# Fitting an antibody to a bacterial DUF882 protein

An arginine stands at the centre of this site on a bacterial DUF882 domain-containing protein, flanked by aromatic side chains. The binder is an antibody Fv. All structures and binding effects here are computed predictions, not measurements.

Target: MGNISKNFSRAEFACHCGCGYDEVSFALASALQKLRGRIGKPIVVISGCRCAKHNRAVGGAKSSQHLRGTAADVVAPGITLFELFNHALEIPEFSRGGIGIYPGRFLHLDVRGRPARWSYGGLTFPAALAKIQIDSAPLAGFVGPQGK

Starting design: VH: DVQLQESGPSLVKPSQTLSLTCSVTGDSVLSGDWSWIRKFPGNRLEYMGYVFYEGFLFYNPSLKSRISITRDTSKNQYYLDLNSVTTEDTATYYCANLFKGYWGQGTLVTVSA VL: DIVLTQSPATLSVTPGNSVSLSCRASQSILKDLHWYQQKSHESPRLLIKYASTLLSGIPSRFSGSGSGTDFTLSINSVETEDFGMYFCQQDFRTPSTFGGGTKLEIK

A model of the two together, with the target as the first chain:
Amino acid sequence: MGNISKNFSRAEFACHCGCGYDEVSFALASALQKLRGRIGKPIVVISGCRCAKHNRAVGGAKSSQHLRGTAADVVAPGITLFELFNHALEIPEFSRGGIGIYPGRFLHLDVRGRPARWSYGGLTFPAALAKIQIDSAPLAGFVGPQGK
Amino acid sequence: DVQLQESGPSLVKPSQTLSLTCSVTGDSVLSGDWSWIRKFPGNRLEYMGYVFYEGFLFYNPSLKSRISITRDTSKNQYYLDLNSVTTEDTATYYCANLFKGYWGQGTLVTVSA
Amino acid sequence: DIVLTQSPATLSVTPGNSVSLSCRASQSILKDLHWYQQKSHESPRLLIKYASTLLSGIPSRFSGSGSGTDFTLSINSVETEDFGMYFCQQDFRTPSTFGGGTKLEIK
Repeated sequence: MGNISKNFSRAEFACHCGCGYDEVSFALASALQKLRGRIGKPIVVISGCRCAKHNRAVGGAKSSQHLRGTAADVVAPGITLFELFNHALEIPEFSRGGIGIYPGRFLHLDVRGRPARWSYGGLTFPAALAKIQIDSAPLAGFVGPQGK
Repeated sequence: DVQLQESGPSLVKPSQTLSLTCSVTGDSVLSGDWSWIRKFPGNRLEYMGYVFYEGFLFYNPSLKSRISITRDTSKNQYYLDLNSVTTEDTATYYCANLFKGYWGQGTLVTVSA
Repeated sequence: DIVLTQSPATLSVTPGNSVSLSCRASQSILKDLHWYQQKSHESPRLLIKYASTLLSGIPSRFSGSGSGTDFTLSINSVETEDFGMYFCQQDFRTPSTFGGGTKLEIK
């Protein structure tokens, strides 16, 4: 049992710089809990809340939803990124929000209230989607987020 | 300008842990992909693993969980530990940020009794 | 793992002539193929990303083409500074892999 929903605790979203910023929005936590329920597998939060200093250090955008506690970068080790993407589209907050594809890595999911679609690595969103669809194996070699 | 510099021992005995440091100047180890790659005798390159962004870790399964990649953001360094080495681990080891096209000079590590 | 096969292993050329280096993937990797040059006693240098995108600062005599499984690096009018090793790399599927290399040497 988590302390903000069945499967999520506030500490999982804490800023990695150690400042203590862990004010994850209810809308995000609720949407992630729905996603968890659909996939039936643990969701690993790679990045949640970021303070302004840490956001700059990681190269985050000035207007990053991570600054507001409304975004998480996530992976589900038991399923492919394509499966995770399709399940996320069934969650209204994510289908109406931002989804960023990081092939071979994770998805960015946010509850910004308007659709945004992008990809990492110089690929267009359709190309990144095609890539994760073809690469149908679960992530090999992923060992989890590195602790602080 | 970004520079990467490997450092560590040039000789390691079998069964020991090979430990290397990559010192990065001109960019942050929190920004982007920070990889370890090795080149064996005979020019074969192997992508060993990377740490990405906020600590997303990837290790090549061929290394059978012998590998560890860690960071120290205060020193702007990242590290390779490869445990239980054998003579087959003799190679030139590179640290790199492949998306930005930066490579260190490489350091030859020989594993020999 | 995706295997990249480079051919020929060694290519001898007189400066001023043009050459093509082949990289073949064991399965489709779309355009997720990158080319590196490594001269003696130097680190690898990225020349081309995504099969055909030339990096800033790389001479225009270098070009890349291909998609799917067959890729080519071309050098028009080879210069003496071009001799060395050339590697292809795929980043389509983990783990990322490299080809065995082509040595470009003076004839």

HC and LC mark the binder's heavy and light chains, each numbered sequentially, and unmarked residues belong to the target. Initially, the HC surrounds that arginine, Arg105, while the LC meets the helix carrying Lys131 and Ile134. Each step is compared with the template, the best design so far.

## Step 1

Could HC p.Phe56Glu + HC p.Phe58Tyr cost the binder some grip? Yes, the predicted grip loosens sharply, and no reliable pose emerges. In CDR-H2, HC Phe56 lies against Ile46, Arg105, Phe106 and Phe142, while HC Phe58 only grazes Gly141. A carboxylate probably suits that largely greasy patch poorly.

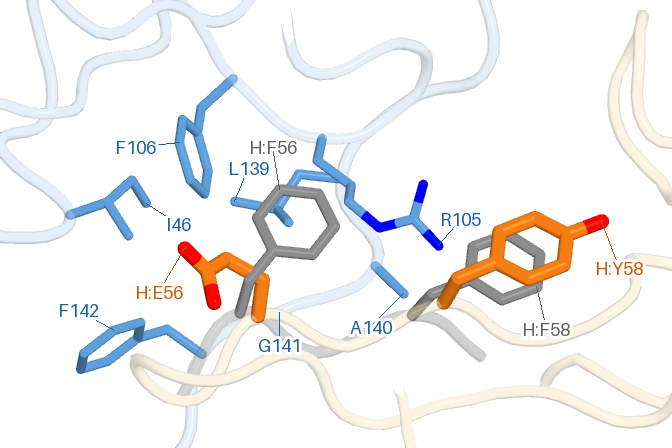
HC p.Phe56Glu + HC p.Phe58Tyr near Ile46, Arg105 and Phe142, with old side chains gray, new ones orange and target residues blue. Only one of the repeated predictions is pictured each time, with dashes for its possible hydrogen bonds; the description keeps to bonds found in a majority of the models.

## Step 2

Should I expect HC p.Ser31Thr + HC p.Phe52Leu to boost binding? No, expect a steep decline, with no dependable pose. HC Ser31 merely brushes Ala57 and Val58, but HC Phe52 nestles among Tyr102, Arg105, Phe106 and Tyr120. Leucine may fit that aromatic cluster badly.

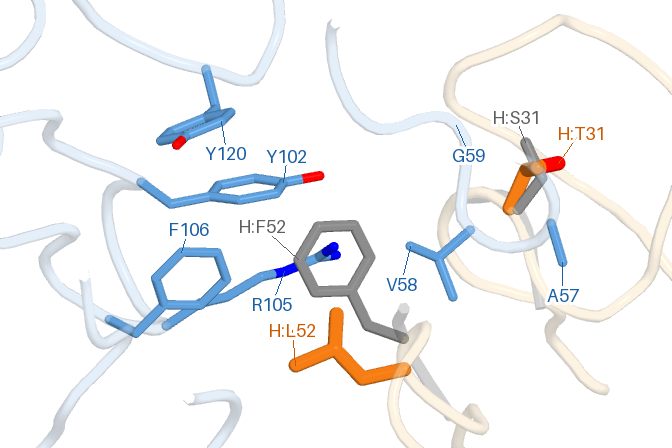
HC p.Ser31Thr + HC p.Phe52Leu near Val58, Arg105 and Tyr120.

## Step 3

Would HC p.Phe56Tyr + HC p.Leu57Ser disrupt binding? Yes, predicted binding is badly disrupted and the pose is uncertain. Tyrosine brings a hydroxyl to the greasy patch, and serine removes the hydrocarbon that covers Val143. Either could be responsible.

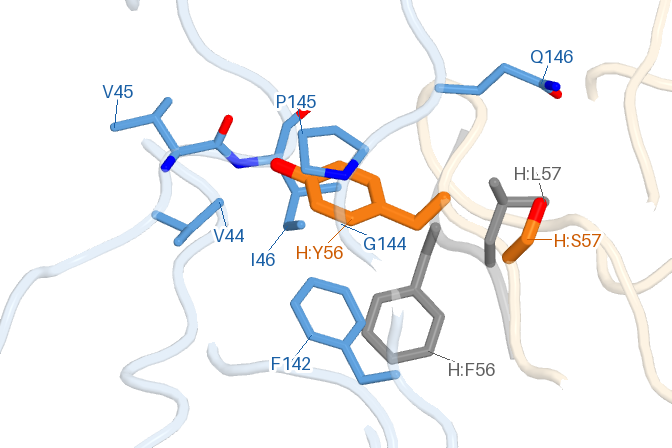
HC p.Phe56Tyr + HC p.Leu57Ser, overlaid on the template's pose, near Ile46 and Phe142.

## Step 4

If HC p.Asp33Lys + HC p.Tyr59His were adopted, would they be worth keeping? No, predicted binding collapses, leaving no trustworthy pose. HC Asp33, in CDR-H1, forms a salt bridge with Arg105 and a hydrogen bond with Tyr120. Reversing its charge is the likelier cause, since HC Tyr59 hardly reaches Val143.

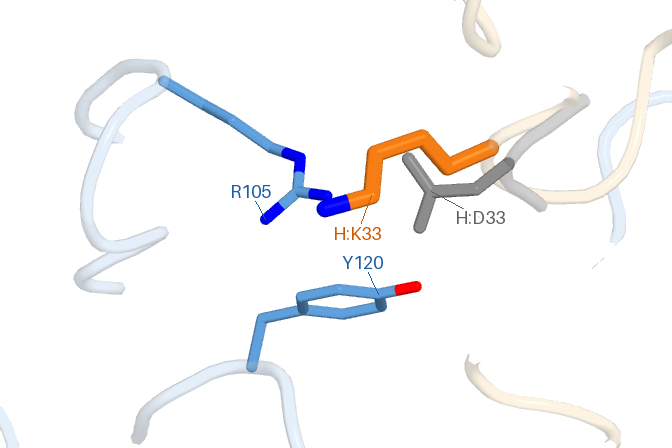
HC p.Asp33Lys, overlaid on the template's pose, beside Arg105 and Tyr120.

## Step 5

Is HC p.Ser28Thr + HC p.Tyr50Gly bad news for binding? Yes, predicted binding suffers greatly. HC position 28 skims Ala57 either way, but glycine removes the ring resting on Arg105. HC Phe52 also loses Tyr120, suggesting that HC Tyr50 supports its neighbours.

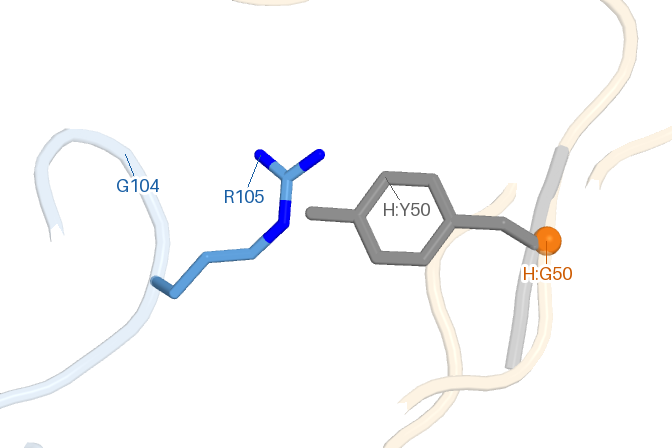
HC p.Tyr50Gly beside Gly104 and Arg105.

## Step 6

Could HC p.Phe52Leu + HC p.Phe99Asp weaken the binder's hold? Yes, the modelled hold is far weaker, with no credible pose. HC Phe52 and CDR-H3's HC Phe99 both press on Arg105 and Tyr120. An extra acid near the arginine apparently cannot make up for losing both rings.

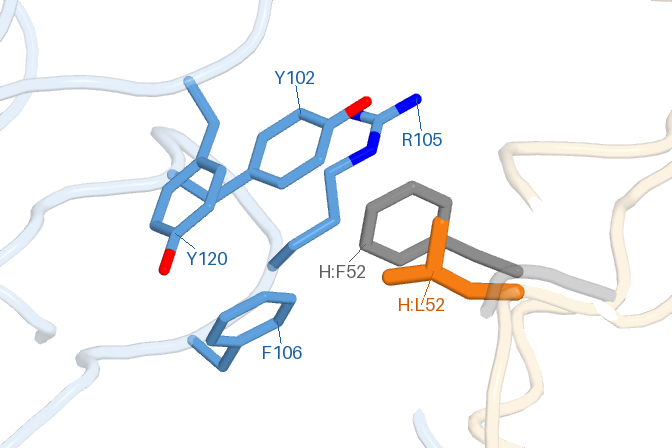
HC p.Phe52Leu among Tyr102, Arg105, Phe106 and Tyr120.

## Step 7

Should I expect a boost from HC p.Asp33Glu + HC p.Leu57Ile + LC p.Asp32Glu + LC p.Tyr50Phe? Yes, a boost is predicted, and this becomes the template.

HC Glu33 keeps both Arg105 and Tyr120. LC Glu32, in CDR-L1, keeps the Lys131 salt bridge and adds packing against Lys131 and Leu123, so its extra length may help. LC Phe50, in CDR-L2, gives up a hydrogen bond to the Gly121 backbone and rests on Gly122 and Leu123. HC Ile57 touches Val143 more lightly than leucine does. No single replacement can be credited.

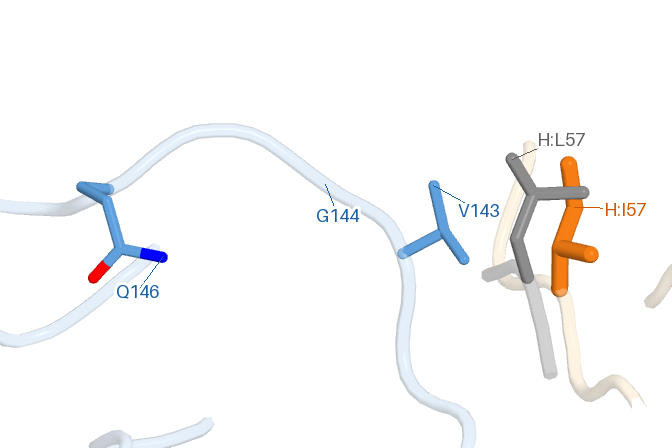
HC p.Leu57Ile near Val143, Gly144 and Gln146.

## Step 8

Would HC p.Phe56Leu + LC p.Phe92Leu disrupt binding? No, predicted binding is enhanced, and both join the template. HC Leu56 keeps Arg105 and Phe142 but releases Ile46 and Phe106. LC Leu92, in CDR-L3, still meets Lys131 and Ile134. Nearby, HC Tyr53 gains contacts with Ser47 and Arg50, while HC Glu54 loses its Arg50 salt bridge. Perhaps a smaller nonpolar side chain lets CDR-H2 settle better.

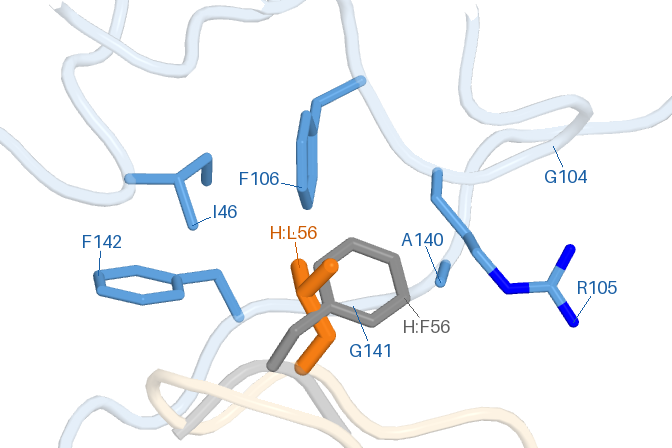
HC p.Phe56Leu near Arg105, Phe106 and Phe142.

## Step 9

Would HC p.Phe52Gln + HC p.Tyr53Arg be worth adopting? No, computed binding declines steeply. HC Gln52 nearly leaves the aromatic cluster. HC Tyr53 hydrogen-bonds to Arg50 and Asp73, whereas arginine there binds the Val58 backbone and puts positive charge near Arg50, probably causing repulsion. HC Glu54 also loses its hydrogen bonds to His16 and His54.

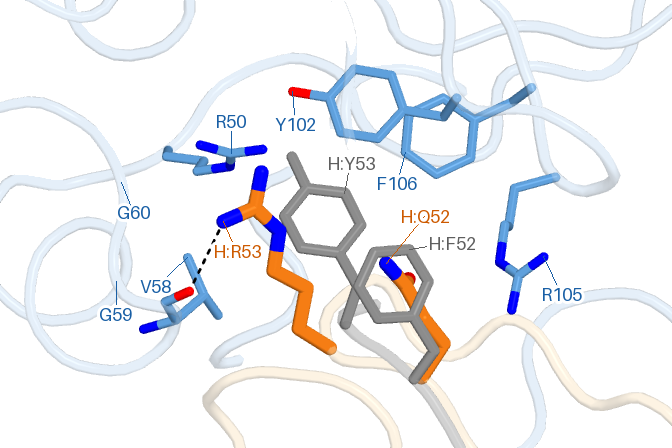
HC p.Phe52Gln + HC p.Tyr53Arg near Arg50, Val58 and Phe106.

## Step 10

Is HC p.Tyr50Lys + HC p.Leu56Asn + HC p.Ile57Val + LC p.Arg93His bad news? Yes, predicted binding suffers heavily, and no convincing pose is found. Lysine beside Arg105 and a polar amide beside Phe142 are plausible culprits. Valine also trims the side chain covering Val143, while LC Arg93 has only glancing contacts with Ile134 and Asp135 to lose.

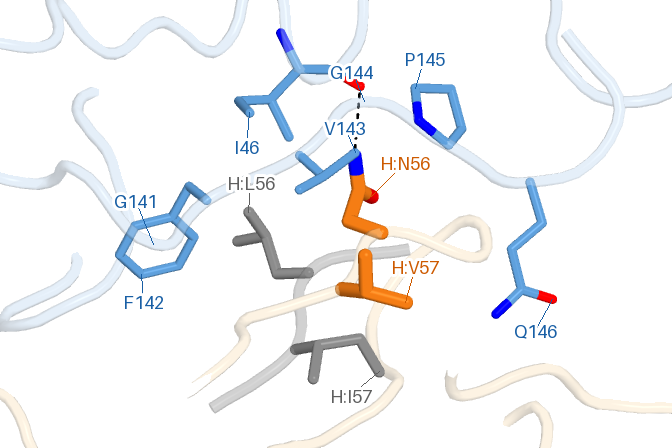
HC p.Leu56Asn + HC p.Ile57Val near Ile46, Phe142 and Val143.

## Step 11

Could HC p.Phe52Tyr + HC p.Leu56Tyr + LC p.Glu32Asp + LC p.Ser96Thr cost some grip? Yes, the predicted grip loosens greatly. HC Tyr52 loses Tyr102, and HC Tyr56 leaves Phe142 while hydrogen-bonding to the backbone of Gly104 and Arg105. LC Asp32 keeps its salt bridge without the packing, and LC position 96 makes no lasting contact either way. CDR-H2's backbone hydrogen bonds to Gly141 and Val143 vanish, suggesting that the loop is displaced.

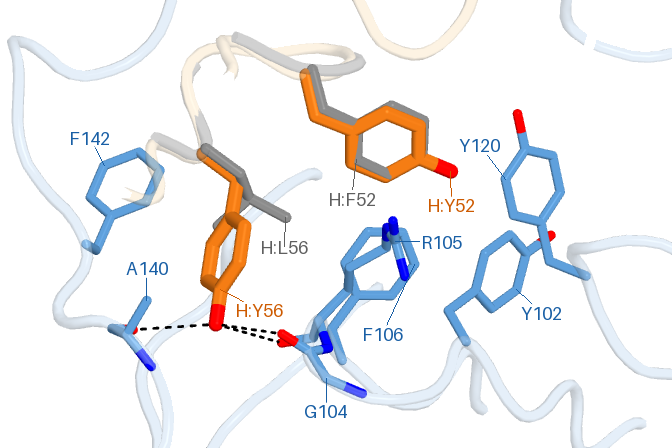
HC p.Phe52Tyr + HC p.Leu56Tyr near Gly104, Arg105 and Phe142.

## Step 12

Should I expect HC p.Phe52Ile + HC p.Phe99Glu to strengthen binding? No, expect a large decline. HC Ile52 keeps three of phenylalanine's partners but misses Tyr120. HC Glu99 trades packing on Gly121 for a hydrogen bond to Tyr102, which may not repay the cost of shielding its charge from water.

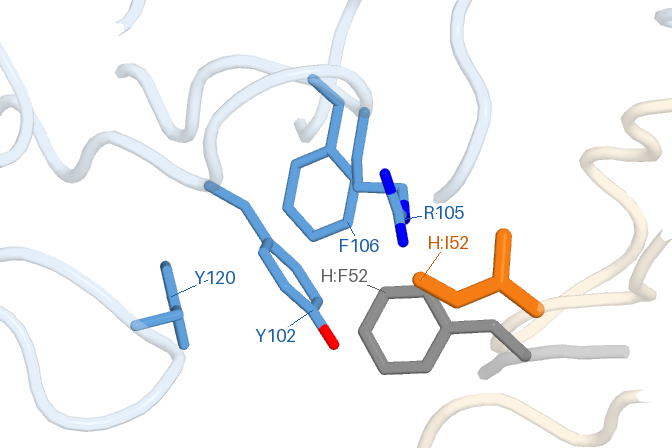
HC p.Phe52Ile among Tyr102, Arg105, Phe106 and Tyr120.

## Step 13

Would HC p.Tyr50Asp + LC p.Phe50Lys disrupt binding? Yes, modelled binding is severely disrupted. HC Asp50 exchanges ring packing on Arg105 for a salt bridge. LC Lys50 abandons Gly122 and Leu123 and brings its positive charge near Lys131. The new ion pair seems unable to offset lost packing and likely repulsion.

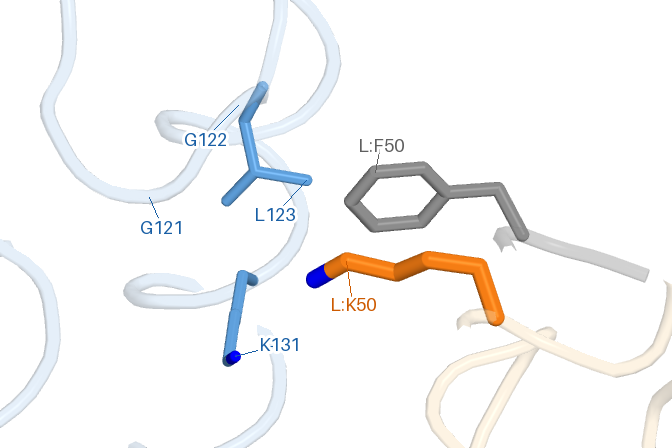
LC p.Phe50Lys near Gly122, Leu123 and Lys131.

## Step 14

If HC p.Phe52Met + HC p.Phe99Leu were adopted, would they be worth keeping? Yes, predicted binding improves, and both enter the template. HC Met52 releases Tyr102 and Phe106 but holds Arg105 and Tyr120. HC Leu99 adds Tyr120 to the existing Gly121 contact, and HC Tyr50 gains Ala140. Unbranched, flexible methionine may fit where leucine and isoleucine struggle, though its share of the gain is unknown.

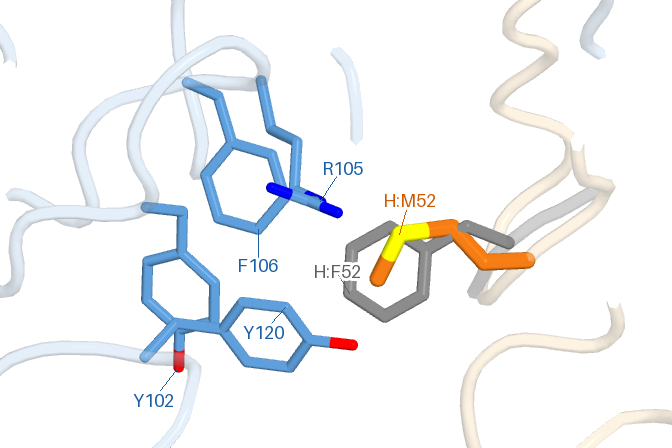
HC p.Phe52Met among Tyr102, Arg105, Phe106 and Tyr120.

## Step 15

Is HC p.Met52Val + LC p.Leu30Trp + LC p.Glu32Val + LC p.Arg93Lys bad news for binding? Yes, predicted binding falls a long way. HC Val52, probably too short, loses steady contact with the target. LC Val32 touches Leu123 but forfeits the Lys131 salt bridge, and LC Lys93 drops the hydrogen bond to the Ile134 backbone. LC Trp30 extends leucine's Ile134 contact to Ala127 and Ala130, apparently without compensating.

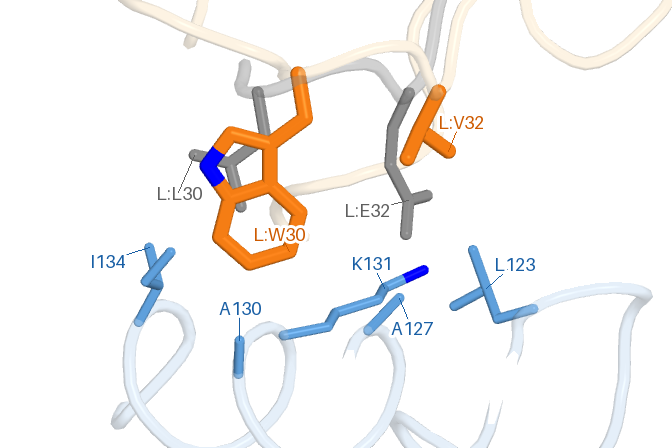
LC p.Leu30Trp + LC p.Glu32Val near Leu123, Lys131 and Ile134.

## Step 16

Could HC p.Leu30Tyr + HC p.Leu56Gln loosen the binder's grip? Yes, the computed grip slackens sharply. HC position 30 rests on Ala57 either way. HC Gln56 keeps Phe142 and hydrogen-bonds to the Arg105 backbone, but sheds leucine's packing on Arg105, Phe106 and Ala140. HC Ile57 also loses its backbone bond to Gly141. Polarity at HC position 56 again looks costly.

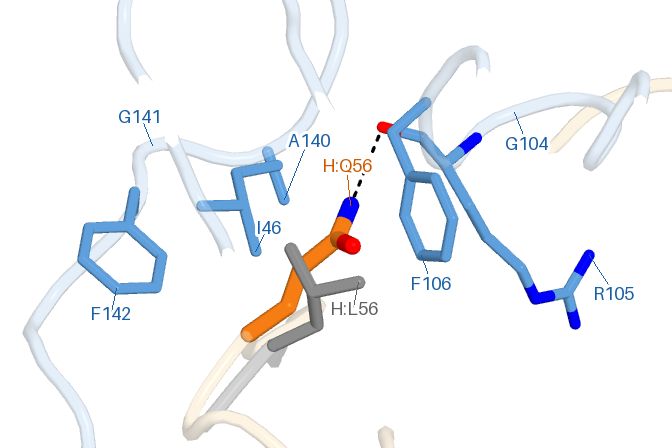
HC p.Leu56Gln near Arg105, Phe106, Ala140 and Phe142.

## What does this target want from a binder?

The best design comes from step 14 and also carries the replacements from steps 7 and 8. It is predicted to bind far better than the start, with a confidently modelled interface.

Final design: VH: DVQLQESGPSLVKPSQTLSLTCSVTGDSVLSGEWSWIRKFPGNRLEYMGYVMYEGLIFYNPSLKSRISITRDTSKNQYYLDLNSVTTEDTATYYCANLLKGYWGQGTLVTVSA VL: DIVLTQSPATLSVTPGNSVSLSCRASQSILKELHWYQQKSHESPRLLIKFASTLLSGIPSRFSGSGSGTDFTLSINSVETEDFGMYFCQQDLRTPSTFGGGTKLEIK

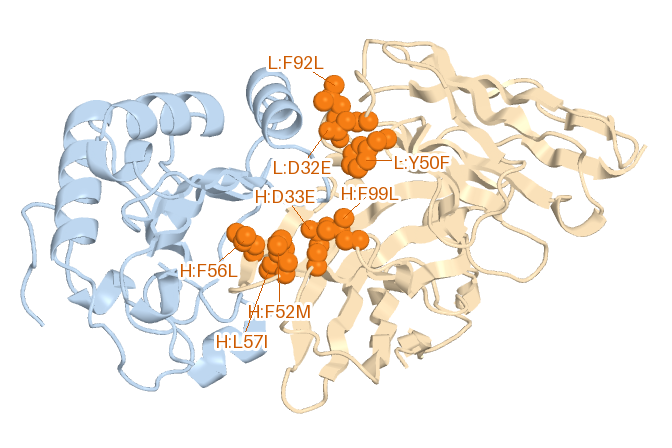
The final complex, with the target pale blue, the binder pale orange and side chains that differ from the start as orange spheres.

Around Arg105 and Tyr120, the predictions favor an acid at HC 33, tyrosine at HC 50, methionine or phenylalanine at HC 52, and a nonpolar residue such as leucine at HC 99. HC 56 suits leucine against Phe106 and Phe142, with HC Gly55 and HC Ile57 pairing backbones with Val143 and Gly141. HC Tyr53 supplies hydrogen bonds to Arg50 and Asp73, and HC Glu54, which is never varied, to His16, Ser47 and His54.

On the other side of the site, they favor LC Glu32 opposite Lys131, LC Phe50 over Leu123, and leucines at LC 30 and LC 92 against the helix.

They argue against positive charge near Arg50, Arg105 or Lys131, polar groups at HC 56, acids at HC 99, and branched aliphatic or polar side chains at HC 52. Because replacements always come in groups, these preferences remain inferences.